Mutating a minibinder against a Clostridium ATP-cone domain

The target is an ATP-cone domain-containing protein from Clostridium.

Target sequence: MNVIKKNGRIQNFDESKIKVSILNASSSGSSLLNESDIKIIVEDVTKLLEKLRGSEQNTSSYEIMGAIINILKRDGFDEVISSYIGYKKE

Starting binder: NLALGMVAAFREDLRKIIKNRDVERAKSLLKTMNGRLKEMKEDLKEAPTEEEKRLLRTLIAGVEAVRKEAEEFLKEEAQ

Backbone model:
């Protein structure tokens, strides 16, 4: 499974980048996730994207963002969602 | 599409902002949405597939609608 990045480049799917994004959102928000929470969230985001796209289709960084939001909302981490969607220039 | 989760998240935040009449957070959310719109409009120019272009157009339209609601709230609070 490959990812269409925000600059139009295509890269391999990388769970470690998802983990970093959630860690950054958690540490800058008013709610802190422990390592076990983050592992479960990353696993479930990956499963959701694999179910949706399988091995034959690309996903998008925007679709990954939506998957992260979906799982965070399911698990009751609303404050992390607000921190995660905050704009930070890269 | 899952990516619409971002639009839904902005809308949910705005609903809380309006309920609390939190003018300062409304201004902050507007700045965030403007930054996301700028980024998405740049990505639309470089999108490698028609599927990604359609996704970006949909996201841009969704965030612009939430931005309009935020702007209307700020106008009403200024009266």
């Amino acid at each position: 499974m490959n990812v269409i990045k925000k600059n139009g480049r295509i890269q391999n799917f990388d769970e470690s980048k998802i983990k970093v994004s959630i860690l950054n959102a958690s540490s800058s928000g008013s709610s802190l996730l422990n390592e076990s929470d983050i592992k479960i969230i990353v696993e479930d985001v990956t499963k959701l994207l694999e179910k949706l796209r399988g091995s034959e289709q690309n996903t998008s960084s925007y679709e990954i963002m939506g998957a992260i939001i979906n799982i965070l909302k399911r698990d009751g981490f609303d404050e992390v969602i607000s921190s995660y969607i905050g704009y930070k220039k890269e | 599409n899952l990516a619409l989760g971002m639009v839904a998240a902005f809308r949910e935040d705005l609903r809380k902002i309006i309920k609390n009449r939190d003018v300062e957070r409304a201004k902050s959310l507007l700045k965030t949405m403007n930054g996301r719109l700028k980024e998405m409009k740049e990505d639309l120019k470089e999108a490698p597939t028609e599927e990604e272009k359609r996704l970006l157009r949909t996201l841009i339209a969704g965030v612009e609608a939430v931005r309009k609601e935020a702007e209307e709230f700020l106008k009403e609070e200024a009266q």

All structures and outcomes here are computed predictions, and none was confirmed by experiment.

Trial 1 made M6L, E12D and D13I, and computed binding went up. In the binder's first helix, M6 had touched the target's M65, whereas L6 also reached I69 and I85, a hydrophobic patch suited to leucine. D12 formed a new salt bridge with target K73. I13 traded a hydrogen bond to target S82 for nonpolar contact with S82 and Y87. Any of these could have helped, and the design became the current lead.

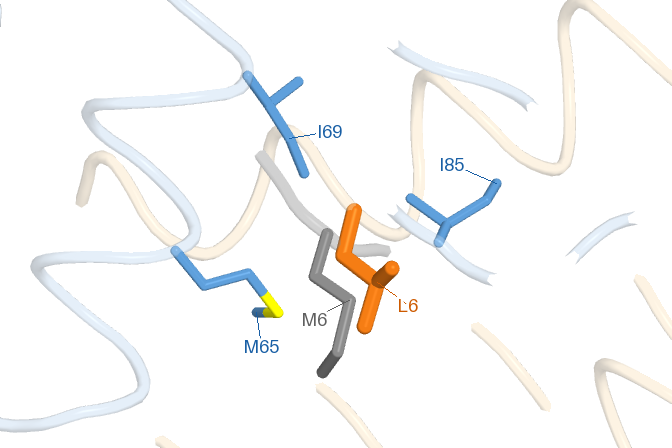
M6L beside target M65, I69 and I85, with the old side chain gray, the new one orange and target residues blue. Throughout, dashed lines are the polar contacts of just the one model drawn; the text follows the consensus of the predictions, so the two can differ.

Trial 2 tried F10E, R25Y and E51D, and the design was predicted to bind worse. F10 had rested against target I85, which the charged glutamate hardly reached. Y25 lay against target Y87 rather than K89, and the shorter D51 lost a salt bridge to target R53. Uncovering the hydrophobic I85 was one plausible cost.

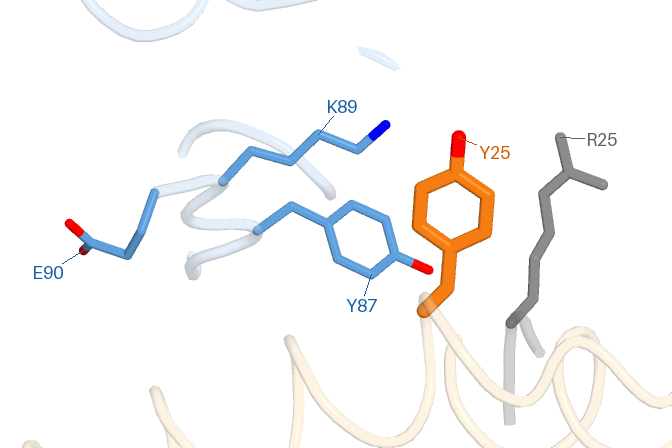
R25Y with target Y87, K89 and E90.

With D22S, R36K and M40F in trial 3, computed binding rose. In the second helix, F40 kept methionine's contact with target Y62, now offering an aromatic partner, and binder E52 and L55 joined it there. K36 lost arginine's hydrogen bond to the backbone of target I85, while loop position 22 made no steady contact either way. Fuller packing around Y62 may explain the gain. This design became the current lead.

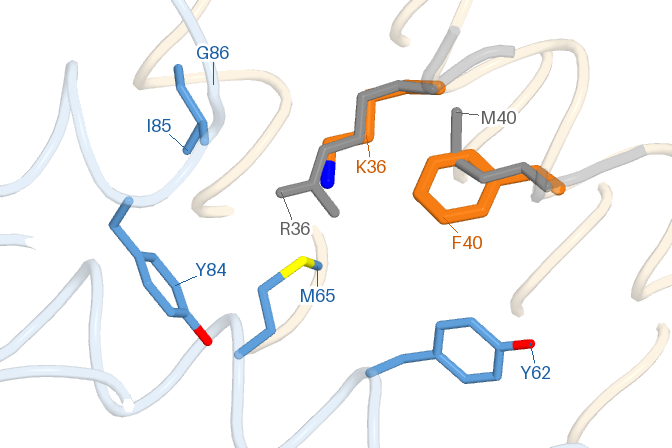
R36K and M40F near target Y62, M65, I85 and G86.

Trial 4 introduced L6H, I13V and L56M, and computed binding went down. Each new side chain kept its predecessor's partners, but binder E52 and L55 left target Y62. Polar histidine probably suited the target's M65, I69 and I85 less well than leucine had.

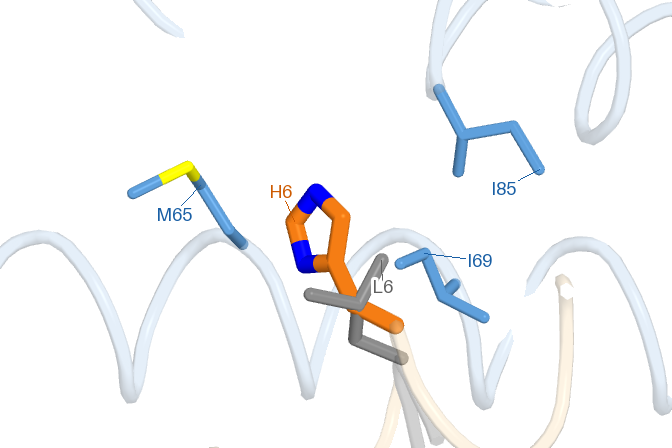
L6H against target M65, I69 and I85.

N1S, I13L and K36S, in trial 5, gave a design predicted to bind worse. Positions 1 and 36 had made little contact to begin with. L13 touched target S82 instead of Y87, and binder L29 also lost Y87, suggesting that side-chain shape mattered at 13 as well as hydrophobicity.

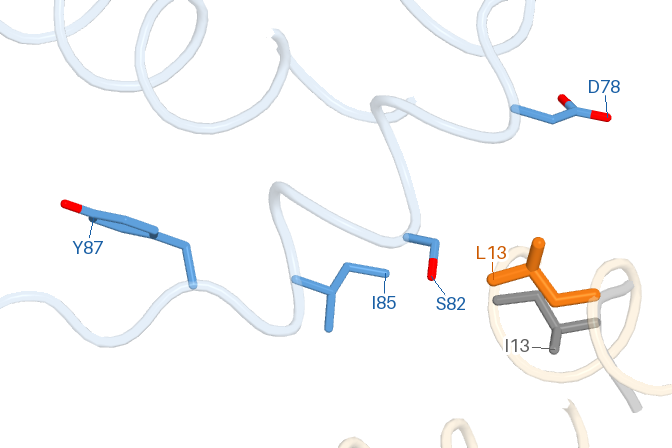
I13L among target D78, S82, I85 and Y87.

Trial 6 combined E39Y, D43A and L59R, and computed binding fell sharply. The complex could not be placed reliably, so the new contacts were unknown. D43 had formed a salt bridge with target K6 and a hydrogen bond with Y62, neither possible for an alanine side chain. Removing two acids and adding arginine may also have disfavored this lysine-bearing region.

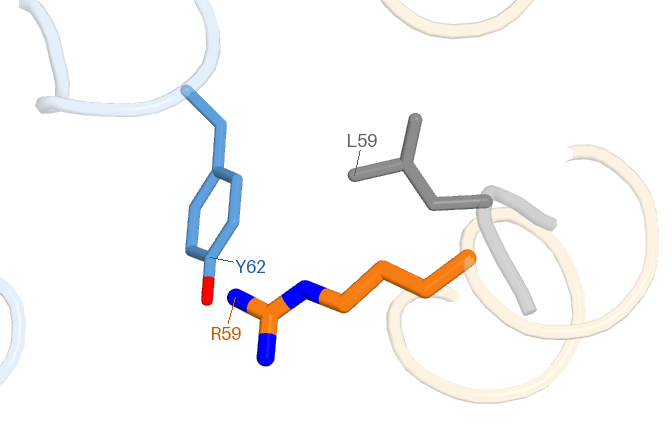
L59R near target Y62.

In trial 7, S28A, E50P and A78M left computed binding about unchanged. A28 gave up serine's hydrogen bond to the backbone of target K88, and positions 50 and 78 had no steady partners before or after. That hydrogen bond appeared dispensable, but the current lead was retained.

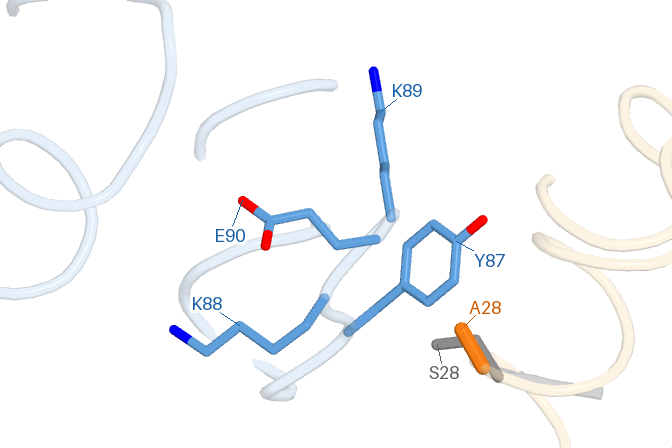
S28A beside target Y87, K88, K89 and E90.

Trial 8 made A3P, E24K and S28A, and the design was predicted to bind better. Proline, often tolerated in a helix's first turn, added target E63 to alanine's contact with Y62, and neighboring L2 gained target N70. The charge reversal at 24 created a salt bridge with target E90. A28 again lost the bond to K88. Since S28A had been part of a neutral trial, the other two seemed likelier contributors. All three entered the current lead.

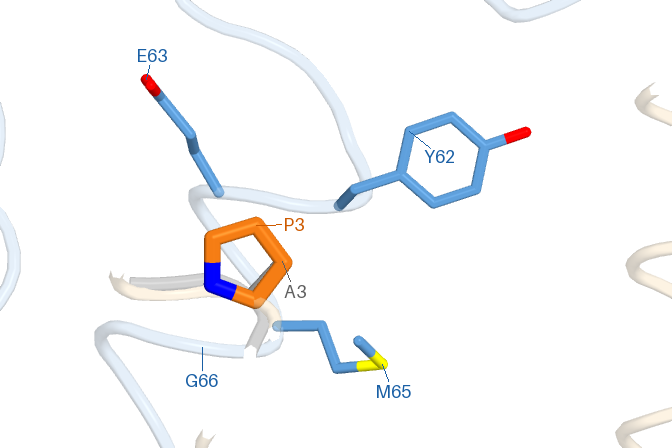
A3P with target Y62, E63, M65 and G66.

After L2E, E39Q and L56F in trial 9, computed binding dropped steeply. L2 had nestled among target L48, G66, A67 and N70. Glutamate hydrogen-bonded to N70 but brought a charge against target L48 and L52. Neutral Q39 lost a salt bridge to target K6, while F56 stayed on Y62. A charge among leucines and a broken ion pair were both plausible penalties.

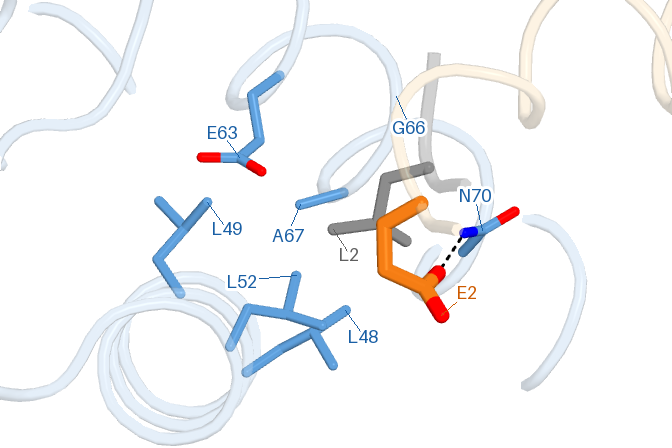
L2E near target L48, L52, G66, A67 and N70.

Trial 10 tested L2A, I13T and A28L, and computed binding went down. Alanine only grazed the site L2 had filled, and T13 kept target Y87 but lost S82. The larger L28 reached target K89 and E90, apparently without making up for the lost nonpolar bulk.

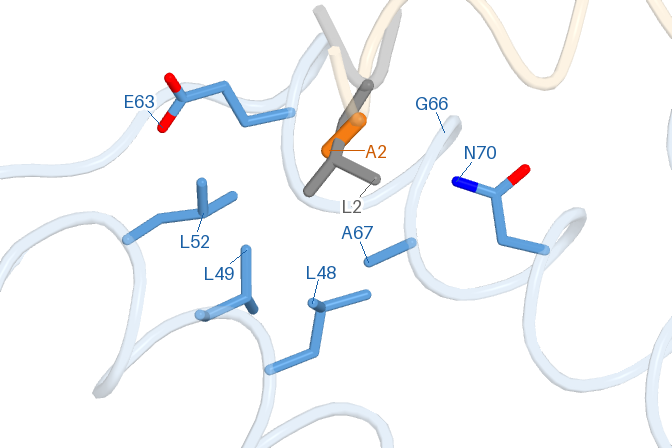
L2A near target L48, L52, G66, A67 and N70.

Trial 11, with T32L, P48S and L56M, was predicted to bind worse. In the second helix, T32 had hydrogen-bonded to the backbone of target G86 and touched Y87. Leucine, lacking a hydroxyl, lost both interactions and lay against target S82 and I85 instead. S48 gave up proline's contact with target G8, while M56 remained on Y62.

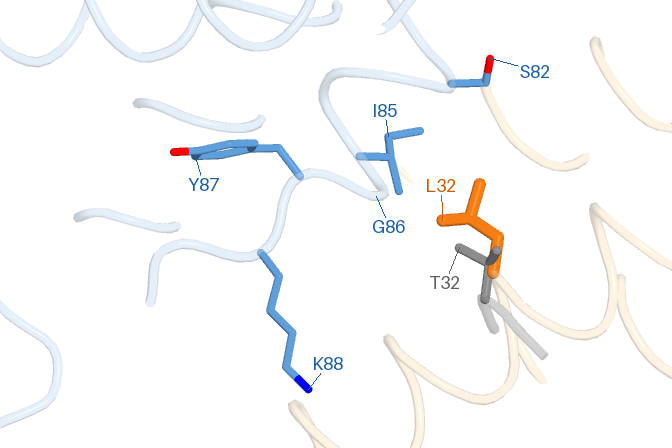
T32L with target S82, I85, G86 and Y87.

Trial 12 made F10L, T32L and L56I, and computed binding declined. L10 and I56 preserved contact with target I85 and Y62, respectively. L32 touched target G86 without hydrogen-bonding to it, and binder I13 lost Y87, which suggested a disturbance along this target loop.

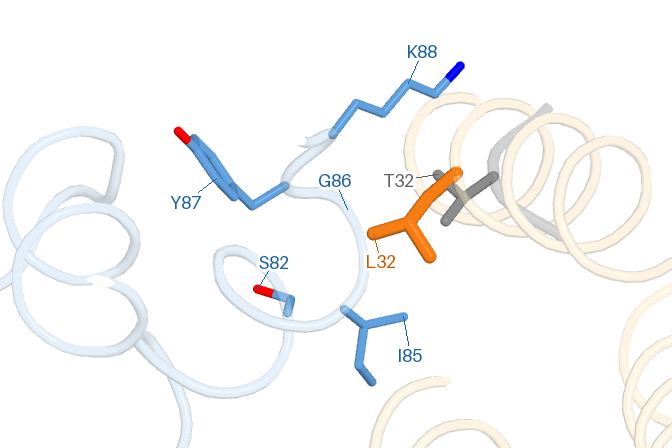
T32L beside target S82, I85, G86 and Y87.

P3A, N20E and T32L followed in trial 13, and the design was predicted to bind far worse. A3 lost target E63, L32 retained neither G86 nor Y87 and touched I85, and position 20 stayed out of contact. Losing proline alongside threonine may have deepened the drop, though the contacts did not settle this.

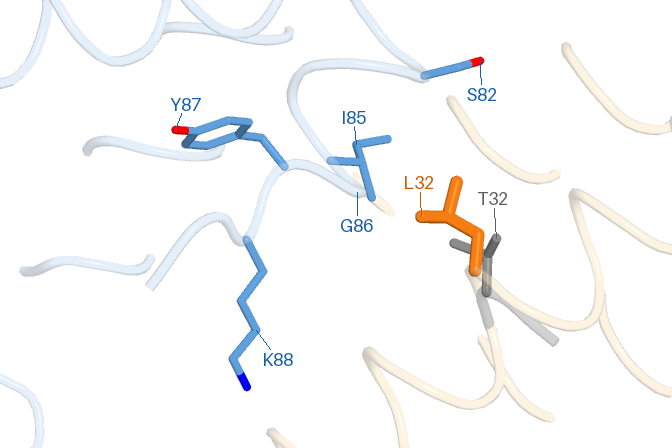
T32L near target I85, G86 and Y87.

Trial 14 introduced L2Q, L29Y and E52F, and computed binding fell a long way. Polar Q2 held none of leucine's contacts, and binder P3 and L6 lost target Y62 and I85, respectively. Y29 stayed on target Y87, while F52 left Y62 for target I4, K5, K6 and S60. The first helix seemed to have lost an anchor.

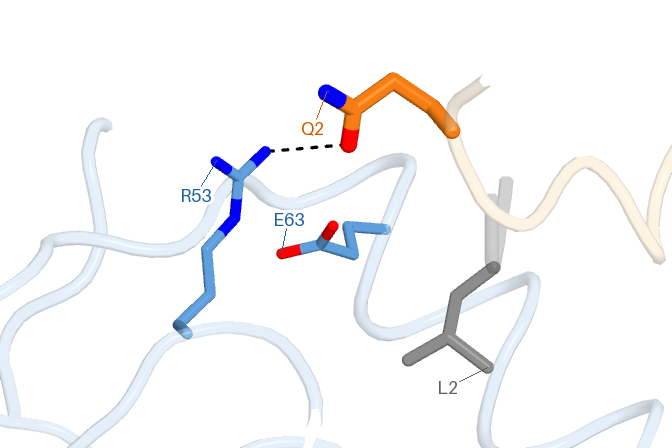
L2Q near target R53 and E63, with the old binder laid onto the new pose.

With G5E, F10L and T32L in trial 15, computed binding went down. E5 reached target G66, I69 and N70, where glycine had made almost no contact, and L10 kept I85. L32 again lacked the hydrogen bond to target G86. Additional contacts thus did not guarantee a better prediction.

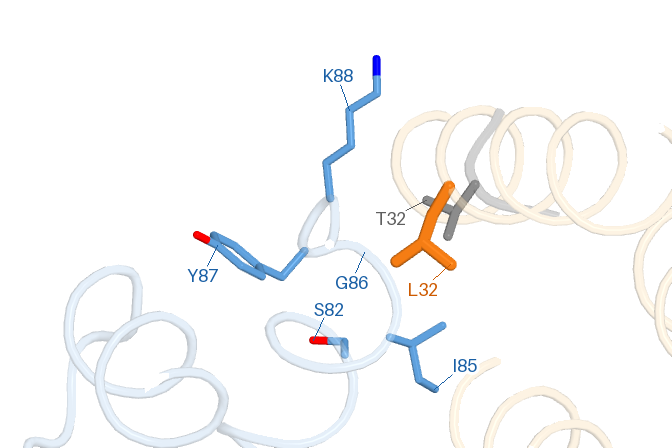
T32L alongside target S82, I85, G86 and Y87.

Trial 16 tried R25K, E52I and L56R, giving a design predicted to bind worse. K25 lost arginine's salt bridge to target E90, and I52 moved from target Y62 to I4. R56 hydrogen-bonded to target Y62 and the K6 backbone, but binder D43 lost its salt bridge to K6, perhaps because the new positive charge competed for it.

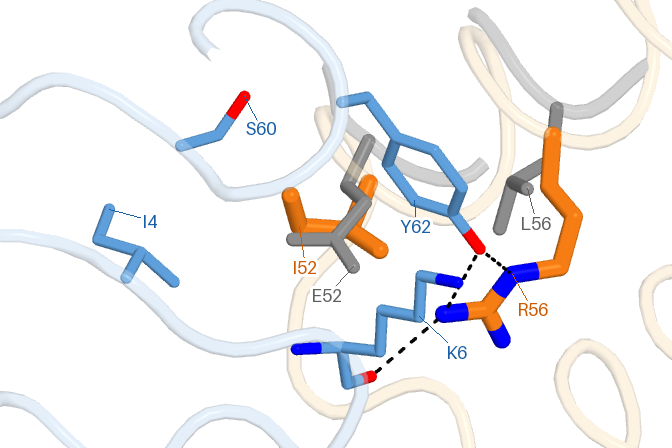
E52I and L56R with target I4, K6, S60 and Y62.

Trial 17 combined D12E, K16R and T32L, and computed binding decreased. Although charges were conserved, E12 lost the salt bridge to target K73 and R16 the one to target D78, suggesting that side-chain geometry mattered. L32 once more gave up the G86 hydrogen bond. T32L was never tested alone, but every design carrying it was predicted to bind worse.

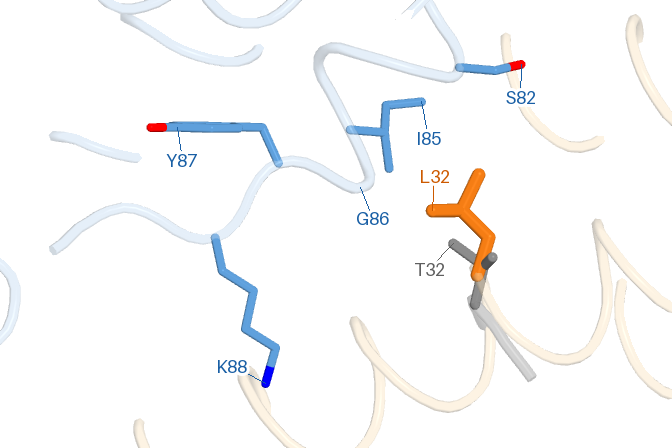
T32L next to target S82, I85, G86 and Y87.

The best design was that of trial 8, predicted to bind far better than the start. It carried A3P, M6L, E12D, D13I, D22S, E24K, S28A, R36K and M40F.

Final binder: NLPLGLVAAFRDILRKIIKNRSVKRAKALLKTMNGKLKEFKEDLKEAPTEEEKRLLRTLIAGVEAVRKEAEEFLKEEAQ

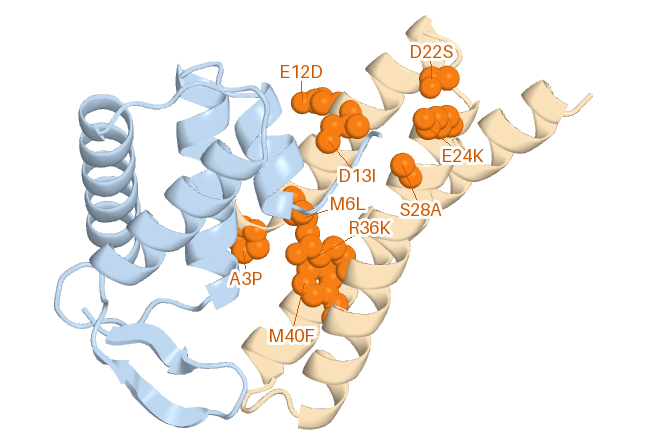
The final complex, with the target pale blue, the binder pale orange and side chains that differ from the start as orange spheres.

Because mutations came in groups, individual preferences remained inferences. The predictions favored a nonpolar face on the binder's first helix: L2 against target L48, G66 and A67, P3 against Y62 and E63, L6 and F10 over the M65, I69 and I85 patch, and I13 against S82 and Y87. They also favored surrounding target Y62 with binder F40, E52, L55 and L56, and keeping T32, small and able to hydrogen-bond, beside the target's G86 backbone.

Around these, the favored design matched charges: binder D12 with target K73, K16 with D78, K24 and R25 with E90, and E39 and D43 with K6. The predictions argued against small or polar residues at binder position 2, polar ones at 6 and 10, leucine at 32, removing the acids facing target K6, and assuming that a same-charge replacement would preserve a salt bridge.